Designing a minibinder against uracil phosphoribosyltransferase

A binder at this site must accommodate two kinds of chemistry: tyrosines, leucines and a phenylalanine that favor burial, and nearby arginines and carboxylates that need water or a polar partner. The target is uracil phosphoribosyltransferase from Verrucomicrobiota, and the binder has 70 residues and meets it mainly through two helices. All structures, and all verdicts on whether binding rises, falls or holds, are computed rather than measured.

Target sequence: MIPVNKASAANNVHLHEHSLVAAKMSVLRDKTTGTAQFRGALELIAILLLTEASKDWPTLASEIETPLAPMRGAILMRPVVFVPILRAGLGLLEGMLRVVPEAEVGHIGLYRDEVTLRPVNYYCRLPAGLAQSHVVLLDPMLATGRSATEAATLLKAQGATSIQFICVVACEIGIEQLRSVHPDIPIYAAAIDPELNEFGYIVPGLGDAGDRYFGTL

Starting binder: RRRRRRDDDDDDADDDAERFAKLRMLDPALKELEKLFERKRKGDDDNEEEKERLDPLIDELLDELFGRRR

Here is the predicted structure of the unmutated complex.
């Protein structure tokens, strides 16, 4: 695999280049990885991606006391809302809730119509107060970009003003699609792969993330 | 963090098995809801009773799996 590194902070696309990310990506990509190991690796890579996406989240001072001394600690200034795109986005959620257990969770269900190829919203549950929150939209794959684009539009319609998108594998077509409609949304990825195949799957990719997570191959 | 009595404790394994069982229930429910929406868009609208059953199940499973703790 040859990574396509056209991502940059100036383009609002953030490729997380890190040895641990590369190692976890190999586990996710390997076709012999079983379902339990796949779920574990996805949980861990979600944590790694979240640390990059959250690095500039503002904090407030918090007075704390260690067993030895008082000191000035920190708390997050804004609430966090994770919004997985069902079903595959659930695979990223577990690890992120370990890092931010107080976060609220929304869910957006979208599927691709086989004839029109457009996303269809079949399920949507969102918490109140999106305007005051860091909203983190989750999908392991940014392939055509249509589902992420539609989900972001739904979130903005519900008042979200700060949206970040986190995926595991993206391709340029999906990145361009999302950026063309929502240039304000930063995209965080563990890998950028060069192409979509004729069926809309990222290649080399990692297969169907939902099927691998749920064990429905 | 738990105490050392964990040596004879299967709580983590039971929790993992329970979560996987709920995930196995969630996936077909989501797929069935997708199918109902596809039939509804084709003009078949007699599926509303099935949707009324699926929505609360999906809501409950998602809350149990990923709902706010504590």
């Amino acid at each position: 695999m040859i990574p396509v590194n056209k991502a940059s902070a100036a383009n609002n696309v953030h490729l997380h280049e890190h040895s641990l990310v590369a190692a976890k990506m190999s586990v996710l990509r390997d076709k012999t990885t079983g379902t339990a190991q796949f779920r574990g690796a996805l949980e861990l890579i979600a944590i790694l991606l979240l640390t990059e996406a959250s690095k500039d989240w503002p904090t407030l001072a918090s007075e704390i006391e260690t067993p030895l001394a008082p000191m000035r600690g920190a708390i997050l200034m804004r609430p966090v809302v994770f919004v997985p795109i069902l079903r595959a986005g659930l695979g990223l959620l577990e690890g992120m809730l370990r890092v931010v257990p107080e976060a609220e969770v929304g869910h957006i269900g979208l599927y691709r119509d086989e004839v029109t190829l457009r996303p269809v919203n079949y399920y949507c549950r969102l918490p109140a107060g999106l305007a005051q929150s860091h909203v983190v939209l989750l999908d392991p794959m940014l392939a055509t970009g249509r589902s992420a684009t539609e989900a972001a539009t739904l979130l903005k319609a519900q008042g979200a003003t700060s949206i970040q998108f986190i995926c595991v594998v993206a391709c340029e077509i999906g990145i361009e699609q999302l950026r063309s409609v929502h240039p304000d949304i930063p995209i965080y990825a563990a890998a950028i792969d060069p192409e979509l195949n004729e069926f809309g799957y990222i290649v080399p990719g990692l297969g169907d993330a939902g099927d691998r997570y749920f064990g429905t191959l | 963090r738990r105490r050392r009595r964990r040596d004879d404790d299967d709580d983590d394994a039971d929790d993992d098995a329970e979560r996987f069982a709920k995930l196995r229930m969630l996936d077909p429910a989501l797929k069935e809801l997708e199918k109902l929406f596809e039939r509804k868009r084709k003009g078949d609208d007699d599926n509303e009773e099935e949707k009324e059953r699926l929505d609360p199940l999906i809501d409950e499973l998602l809350d149990e799996l990923f709902g706010r703790r504590r």

Each design is compared with its parent, the best binder so far. Thr35, Arg39 and all residues numbered above 70 belong to the target; the others named are the binder's.

1. Do phenylalanine in place of Leu23 and tyrosine in place of Arg68 make the binder stick better? No, predicted binding is far worse. In the parent, Leu23 rests against the target's Tyr213 and Phe214, and Arg68 pairs with Glu104. The variant cannot be placed reliably on the target, so crowding and a lost charge pair are only possible explanations.

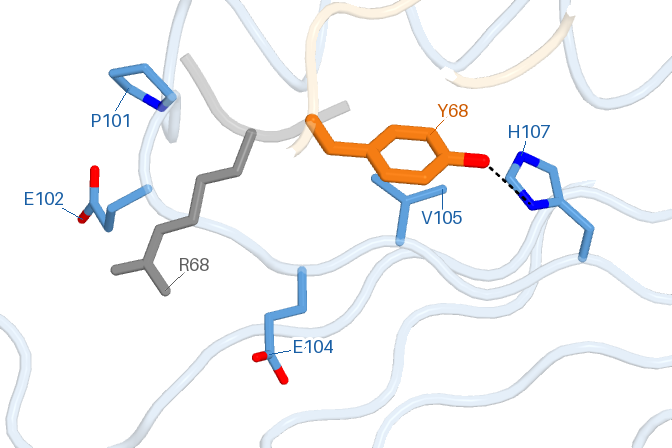
Tyrosine in place of Arg68 near the target's Glu102 and Glu104, with the old side chain gray, the new one orange and target residues blue. Each close-up shows one of several predicted models, with close polar atoms joined by dashes; some don't hold up in repeat predictions, and the text doesn't count them.

2. Does a design with leucine in place of Phe20 and arginine in place of Glu38 outperform the parent? No, they are predicted to perform alike. Leu20 only grazes Arg39, which the ring lay against, while Arg38 exchanges a backbone hydrogen bond with Tyr111 for packing. Neither original contact seems essential, and the parent stays.

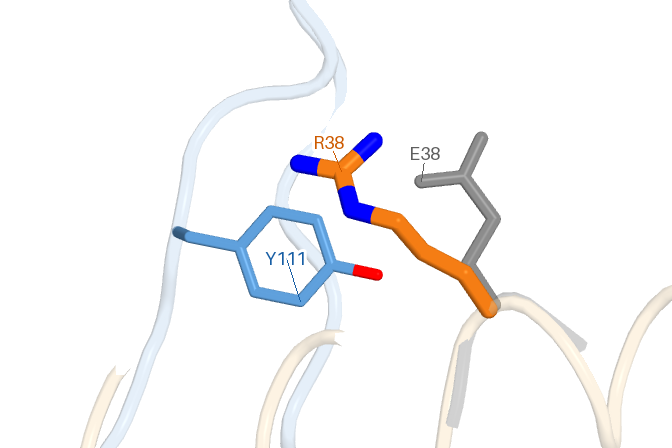
Arginine in place of Glu38, with the target's Tyr111.

3. What follows from isoleucine in place of Leu23 and glutamine in place of Glu38? Engagement is predicted to weaken. Gln38 packs against Tyr111, as arginine did, while Ile23 keeps Phe214 but loses Tyr213. Isoleucine branches closer to the backbone and may fit this helical position less well, though the mutations are not separated.

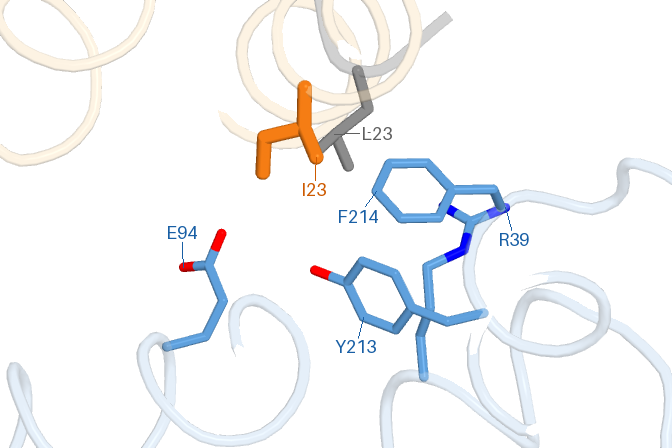
Isoleucine in place of Leu23, with the target's Tyr213 and Phe214.

4. Which way does binding move with leucine in place of Lys51 and glutamine in place of Asp55? Upward, by prediction. Position 51 has no lasting target contact in either form. Gln55 gives up a salt bridge to Arg125 and lies against Tyr123, while the binder's Asp59 engages Arg125 more closely and Asp63 gains a salt bridge to it. This rearrangement along the second helix may explain the gain. Both mutations are carried forward.

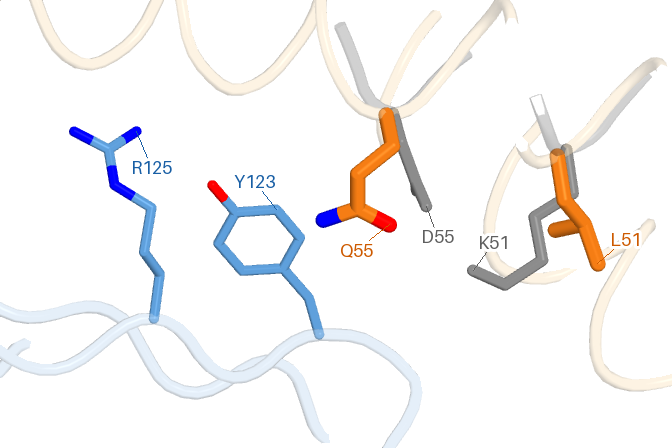
Glutamine in place of Asp55 and leucine in place of Lys51, with the target's Tyr123 and Arg125.

5. Do histidine in place of Lys42 and alanine in place of Asp45 improve binding? No, predicted binding stays roughly where it was. Neither original residue holds on to the target. His42 merely brushes Asp113 and Val115, and Ala45, in the connecting loop, finds no partner. The parent is retained.

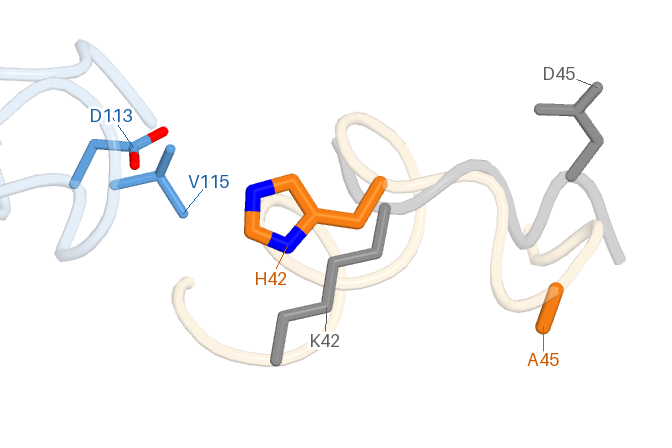
Histidine in place of Lys42 and alanine in place of Asp45, with the target's Asp113 and Val115.

6. Does arginine in place of Glu38, with histidine in place of Lys42, beat the parent? No, the predictions are similar. Arg38 removes a close approach of negative charges between Glu38 and the target's Glu114 and packs against Tyr111, while His42 makes no stable contact. That repulsion apparently costs little, and the parent stays.

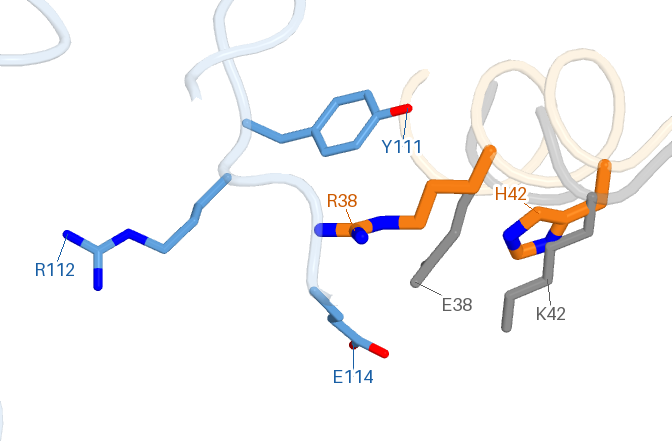
Arginine in place of Glu38 and histidine in place of Lys42, with the target's Tyr111 and Glu114.

7. What comes of glutamine in place of Glu34 and isoleucine in place of Leu62? Predicted engagement hardly changes. Gln34 still lies against Tyr111 and Tyr122, without the hydrogen bond to Tyr122. Ile62 keeps His107 and Tyr123 but loses Leu90. The first helix also repacks: Leu23 leaves Tyr213 and Phe214 for Glu94, Phe20 reaches Tyr213 and Leu30 meets Leu86. Gains may offset losses, and the parent stands.

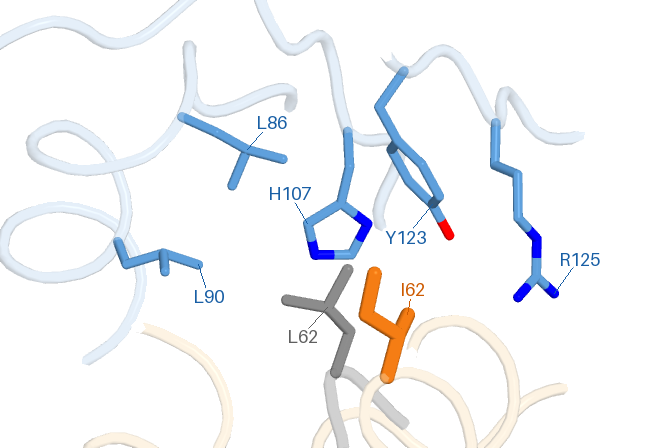
Isoleucine in place of Leu62, with the target's Leu90, His107 and Tyr123.

8. In which direction do leucine in place of Phe20 and lysine in place of Leu23 shift binding? Downward, in the model. Leu20 again scarcely reaches Arg39. Lys23 forms a salt bridge with Glu94 and a hydrogen bond with Tyr213, but loses the aromatic packing and brings positive charge near Arg39. The second helix also loosens around Arg125. Since Leu20 was tolerated in design 2, lysine is the likelier cause.

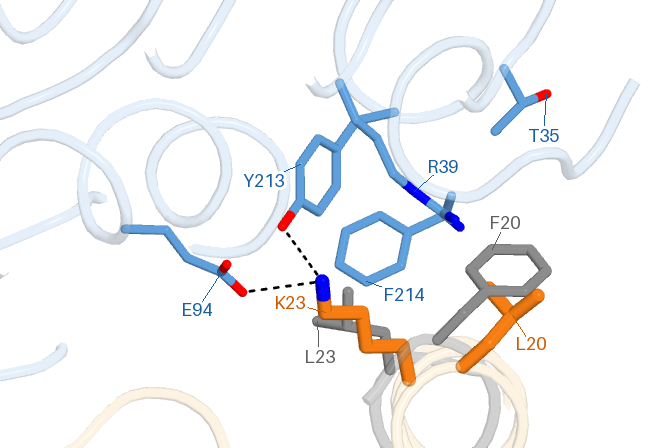
Lysine in place of Leu23 and leucine in place of Phe20, with the target's Arg39, Glu94, Tyr213 and Phe214.

9. Does the binder hold better with serine in place of Ile58 and asparagine in place of Asp63? No, predicted binding is far worse. Small, polar Ser58 hardly reaches Tyr123, which isoleucine packed against, and neutral Asn63 loses the salt bridge to Arg125. Gln55 and Asp59 also lose contacts with these residues. Weakening both neighboring anchors at once probably explains the large drop.

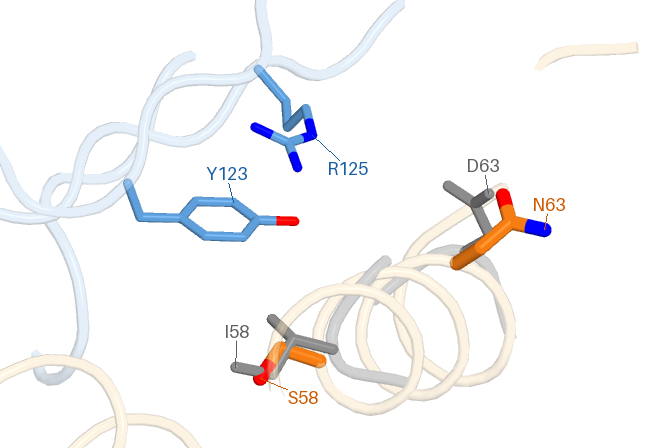
Serine in place of Ile58 and asparagine in place of Asp63, with the target's Tyr123 and Arg125.

10. Do glutamine in place of Glu34 and serine in place of Phe37 give a better binder than the parent? No, the two are predicted to perform alike. Gln34 again keeps its tyrosine packing without the hydrogen bond, and even serine still touches Tyr122. An aromatic ring at position 37 appears dispensable. The parent is kept.

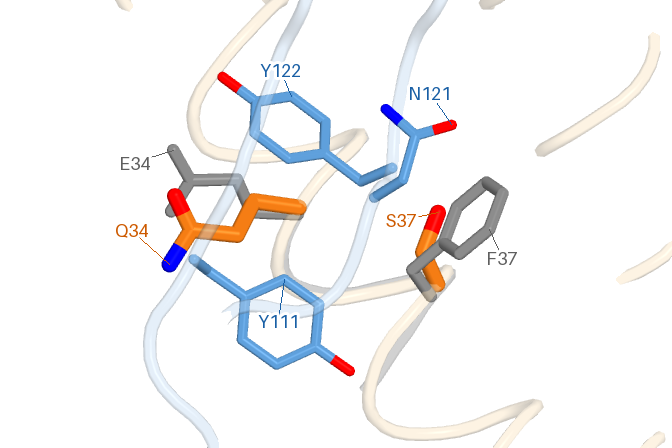
Glutamine in place of Glu34 and serine in place of Phe37, with the target's Tyr111 and Tyr122.

11. What happens with alanine in place of Arg19 and arginine in place of Glu34? Weaker engagement is predicted. Ala19 cannot replace the salt bridge to Glu94, and contacts from Asp59 and Asp63 to Arg125 also fall away. Arg34 keeps the tyrosine packing and loses a hydrogen bond that glutamine showed to be expendable. The missing Glu94 pairing is therefore a plausible cause, although Arg34 may contribute.

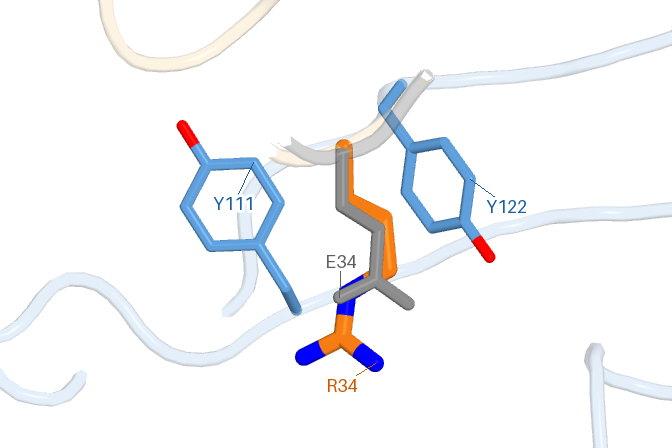
Arginine in place of Glu34, with the target's Tyr111 and Tyr122.

12. Where does binding go with glutamate in place of Phe20 and alanine in place of Asp45? It is predicted to rise. Phe20 packed against Thr35 and Arg39, whereas Glu20 answers the charge of Arg39 with a salt bridge. Some contacts elsewhere lapse, including Leu23 with Tyr213 and Gln55 with Tyr123. Ala45 remains away from the target and accompanied no gain in design 5, so the new charge pair is the likely source. Both mutations enter the parent.

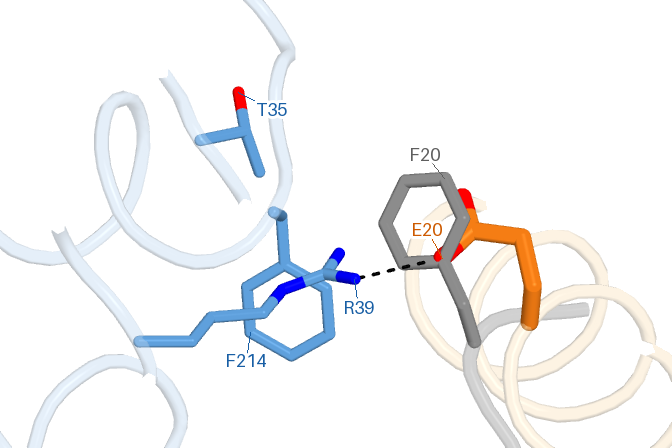
Glutamate in place of Phe20, with the target's Thr35 and Arg39.

13. Do aspartate in place of Glu20 and phenylalanine in place of Asp27 tighten binding? No, they are predicted to worsen it. The shorter Asp20 still pairs with Arg39. Phe27 packs against Arg87, Phe214 and Thr216 but forfeits the salt bridge to Arg87, and Leu62 loses Leu86. Extra packing may be poor compensation for depriving an arginine of its partner.

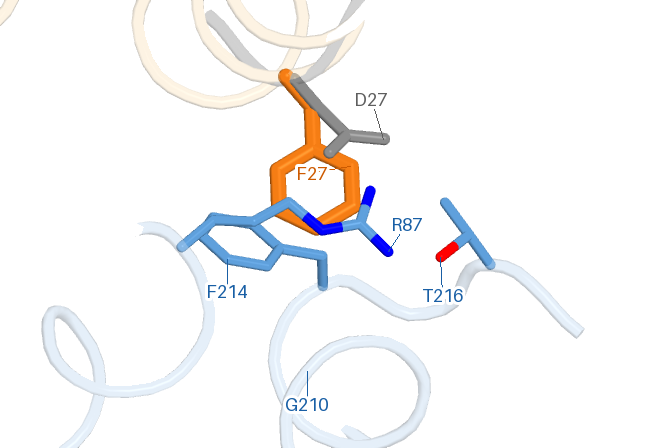
Phenylalanine in place of Asp27, with the target's Arg87, Phe214 and Thr216.

14. Does a design with tryptophan in place of Leu33 and aspartate in place of Phe37 surpass the parent? No, it is predicted to underperform. Trp33 hydrogen-bonds to the backbone of Tyr122 but loses Tyr123. Asp37 keeps Tyr122 while losing Val120 and Asn121, and the binder's Arg41 leaves Asp113 for the backbone of Asn121. Either poorly fitting bulk or an acid diverting Arg41 could be responsible.

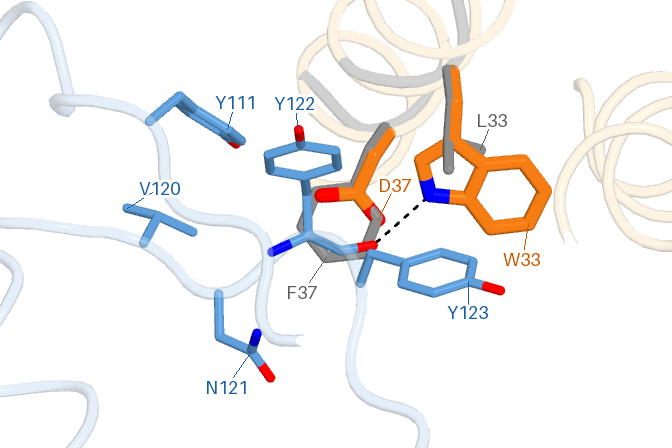
Aspartate in place of Phe37 and tryptophan in place of Leu33, with the target's Val120, Asn121, Tyr122 and Tyr123.

15. What is the consequence of proline in place of Glu34 and arginine in place of Phe37? Stronger engagement is predicted. Pro34 preserves the packing against Tyr111 and Tyr122. Arg37 gives up Val120 and Asn121 but both lies against Tyr122 and hydrogen-bonds to its backbone. Gln55 regains Tyr123, and Asp63 regains Arg125. Proline usually strains a helix, yet its ring may suit these aromatic faces. Neither mutation can be credited alone, and both are kept.

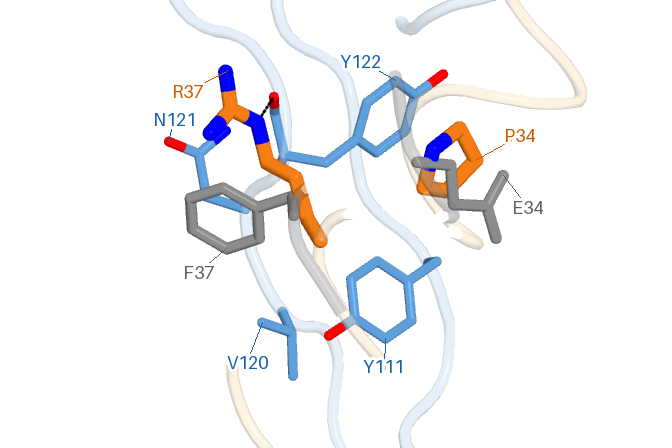
Arginine in place of Phe37 and proline in place of Glu34, with the target's Tyr111 and Tyr122.

16. Which way does binding turn with alanine in place of Leu33 and glutamate in place of Pro34? Downward, by prediction. Glu34 touches the same tyrosines as proline, but Ala33 reaches only Tyr122, losing Tyr123. Tryptophan lost that contact too, suggesting that leucine is well sized to span both rings, though removing proline may also matter.

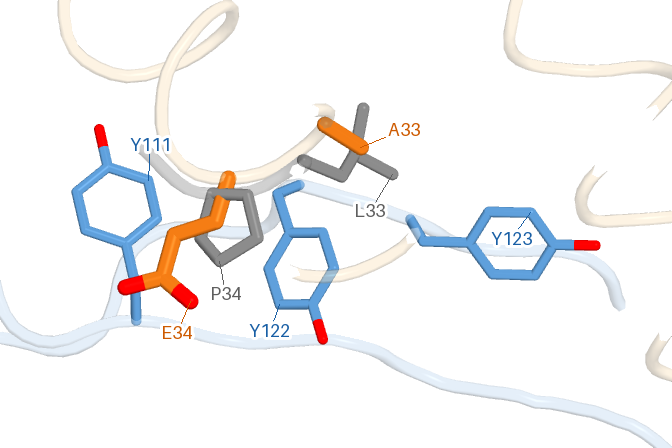
Glutamate in place of Pro34 and alanine in place of Leu33, with the target's Tyr111, Tyr122 and Tyr123.

The best binder is design 15, with Glu20, Pro34, Arg37, Ala45, Leu51 and Gln55. It is predicted to bind far better than the starting design, with a confidently modelled interface.

Final binder: RRRRRRDDDDDDADDDAEREAKLRMLDPALKELPKLRERKRKGDADNEEELERLQPLIDELLDELFGRRR

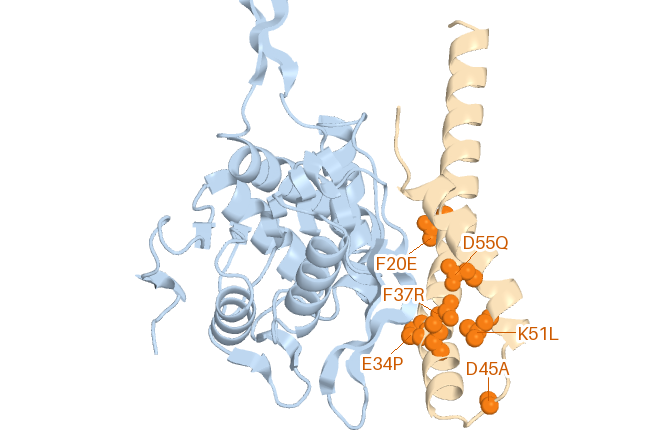
The final complex, with the target pale blue, the binder pale orange and side chains that differ from the start as orange spheres.

The predictions favor a nonpolar center bordered by matched charges, although the paired mutations make each preference an inference. On the binder, Leu23 meets the target's Phe214, Leu33 spans Tyr122 and Tyr123, and Ile58 covers Tyr123. Leu62 and Phe66 lie on the leucine-rich patch around Leu90. Around these, the models favor acids at binder position 20 for Arg39, at 27 for Arg87, and at 59 and 63 for Arg125, with arginine at 19 for Glu94. Proline at 34 with arginine at 37 suits the surface around Tyr122, and glutamine at 55 with leucine at 51 suits the second helix. Positions 38, 42 and 45 appear permissive. The predictions discourage replacing Leu23 or Leu33, trading Asp27 for a ring, removing Arg19, and especially weakening the contacts with Tyr123 and Arg125 together.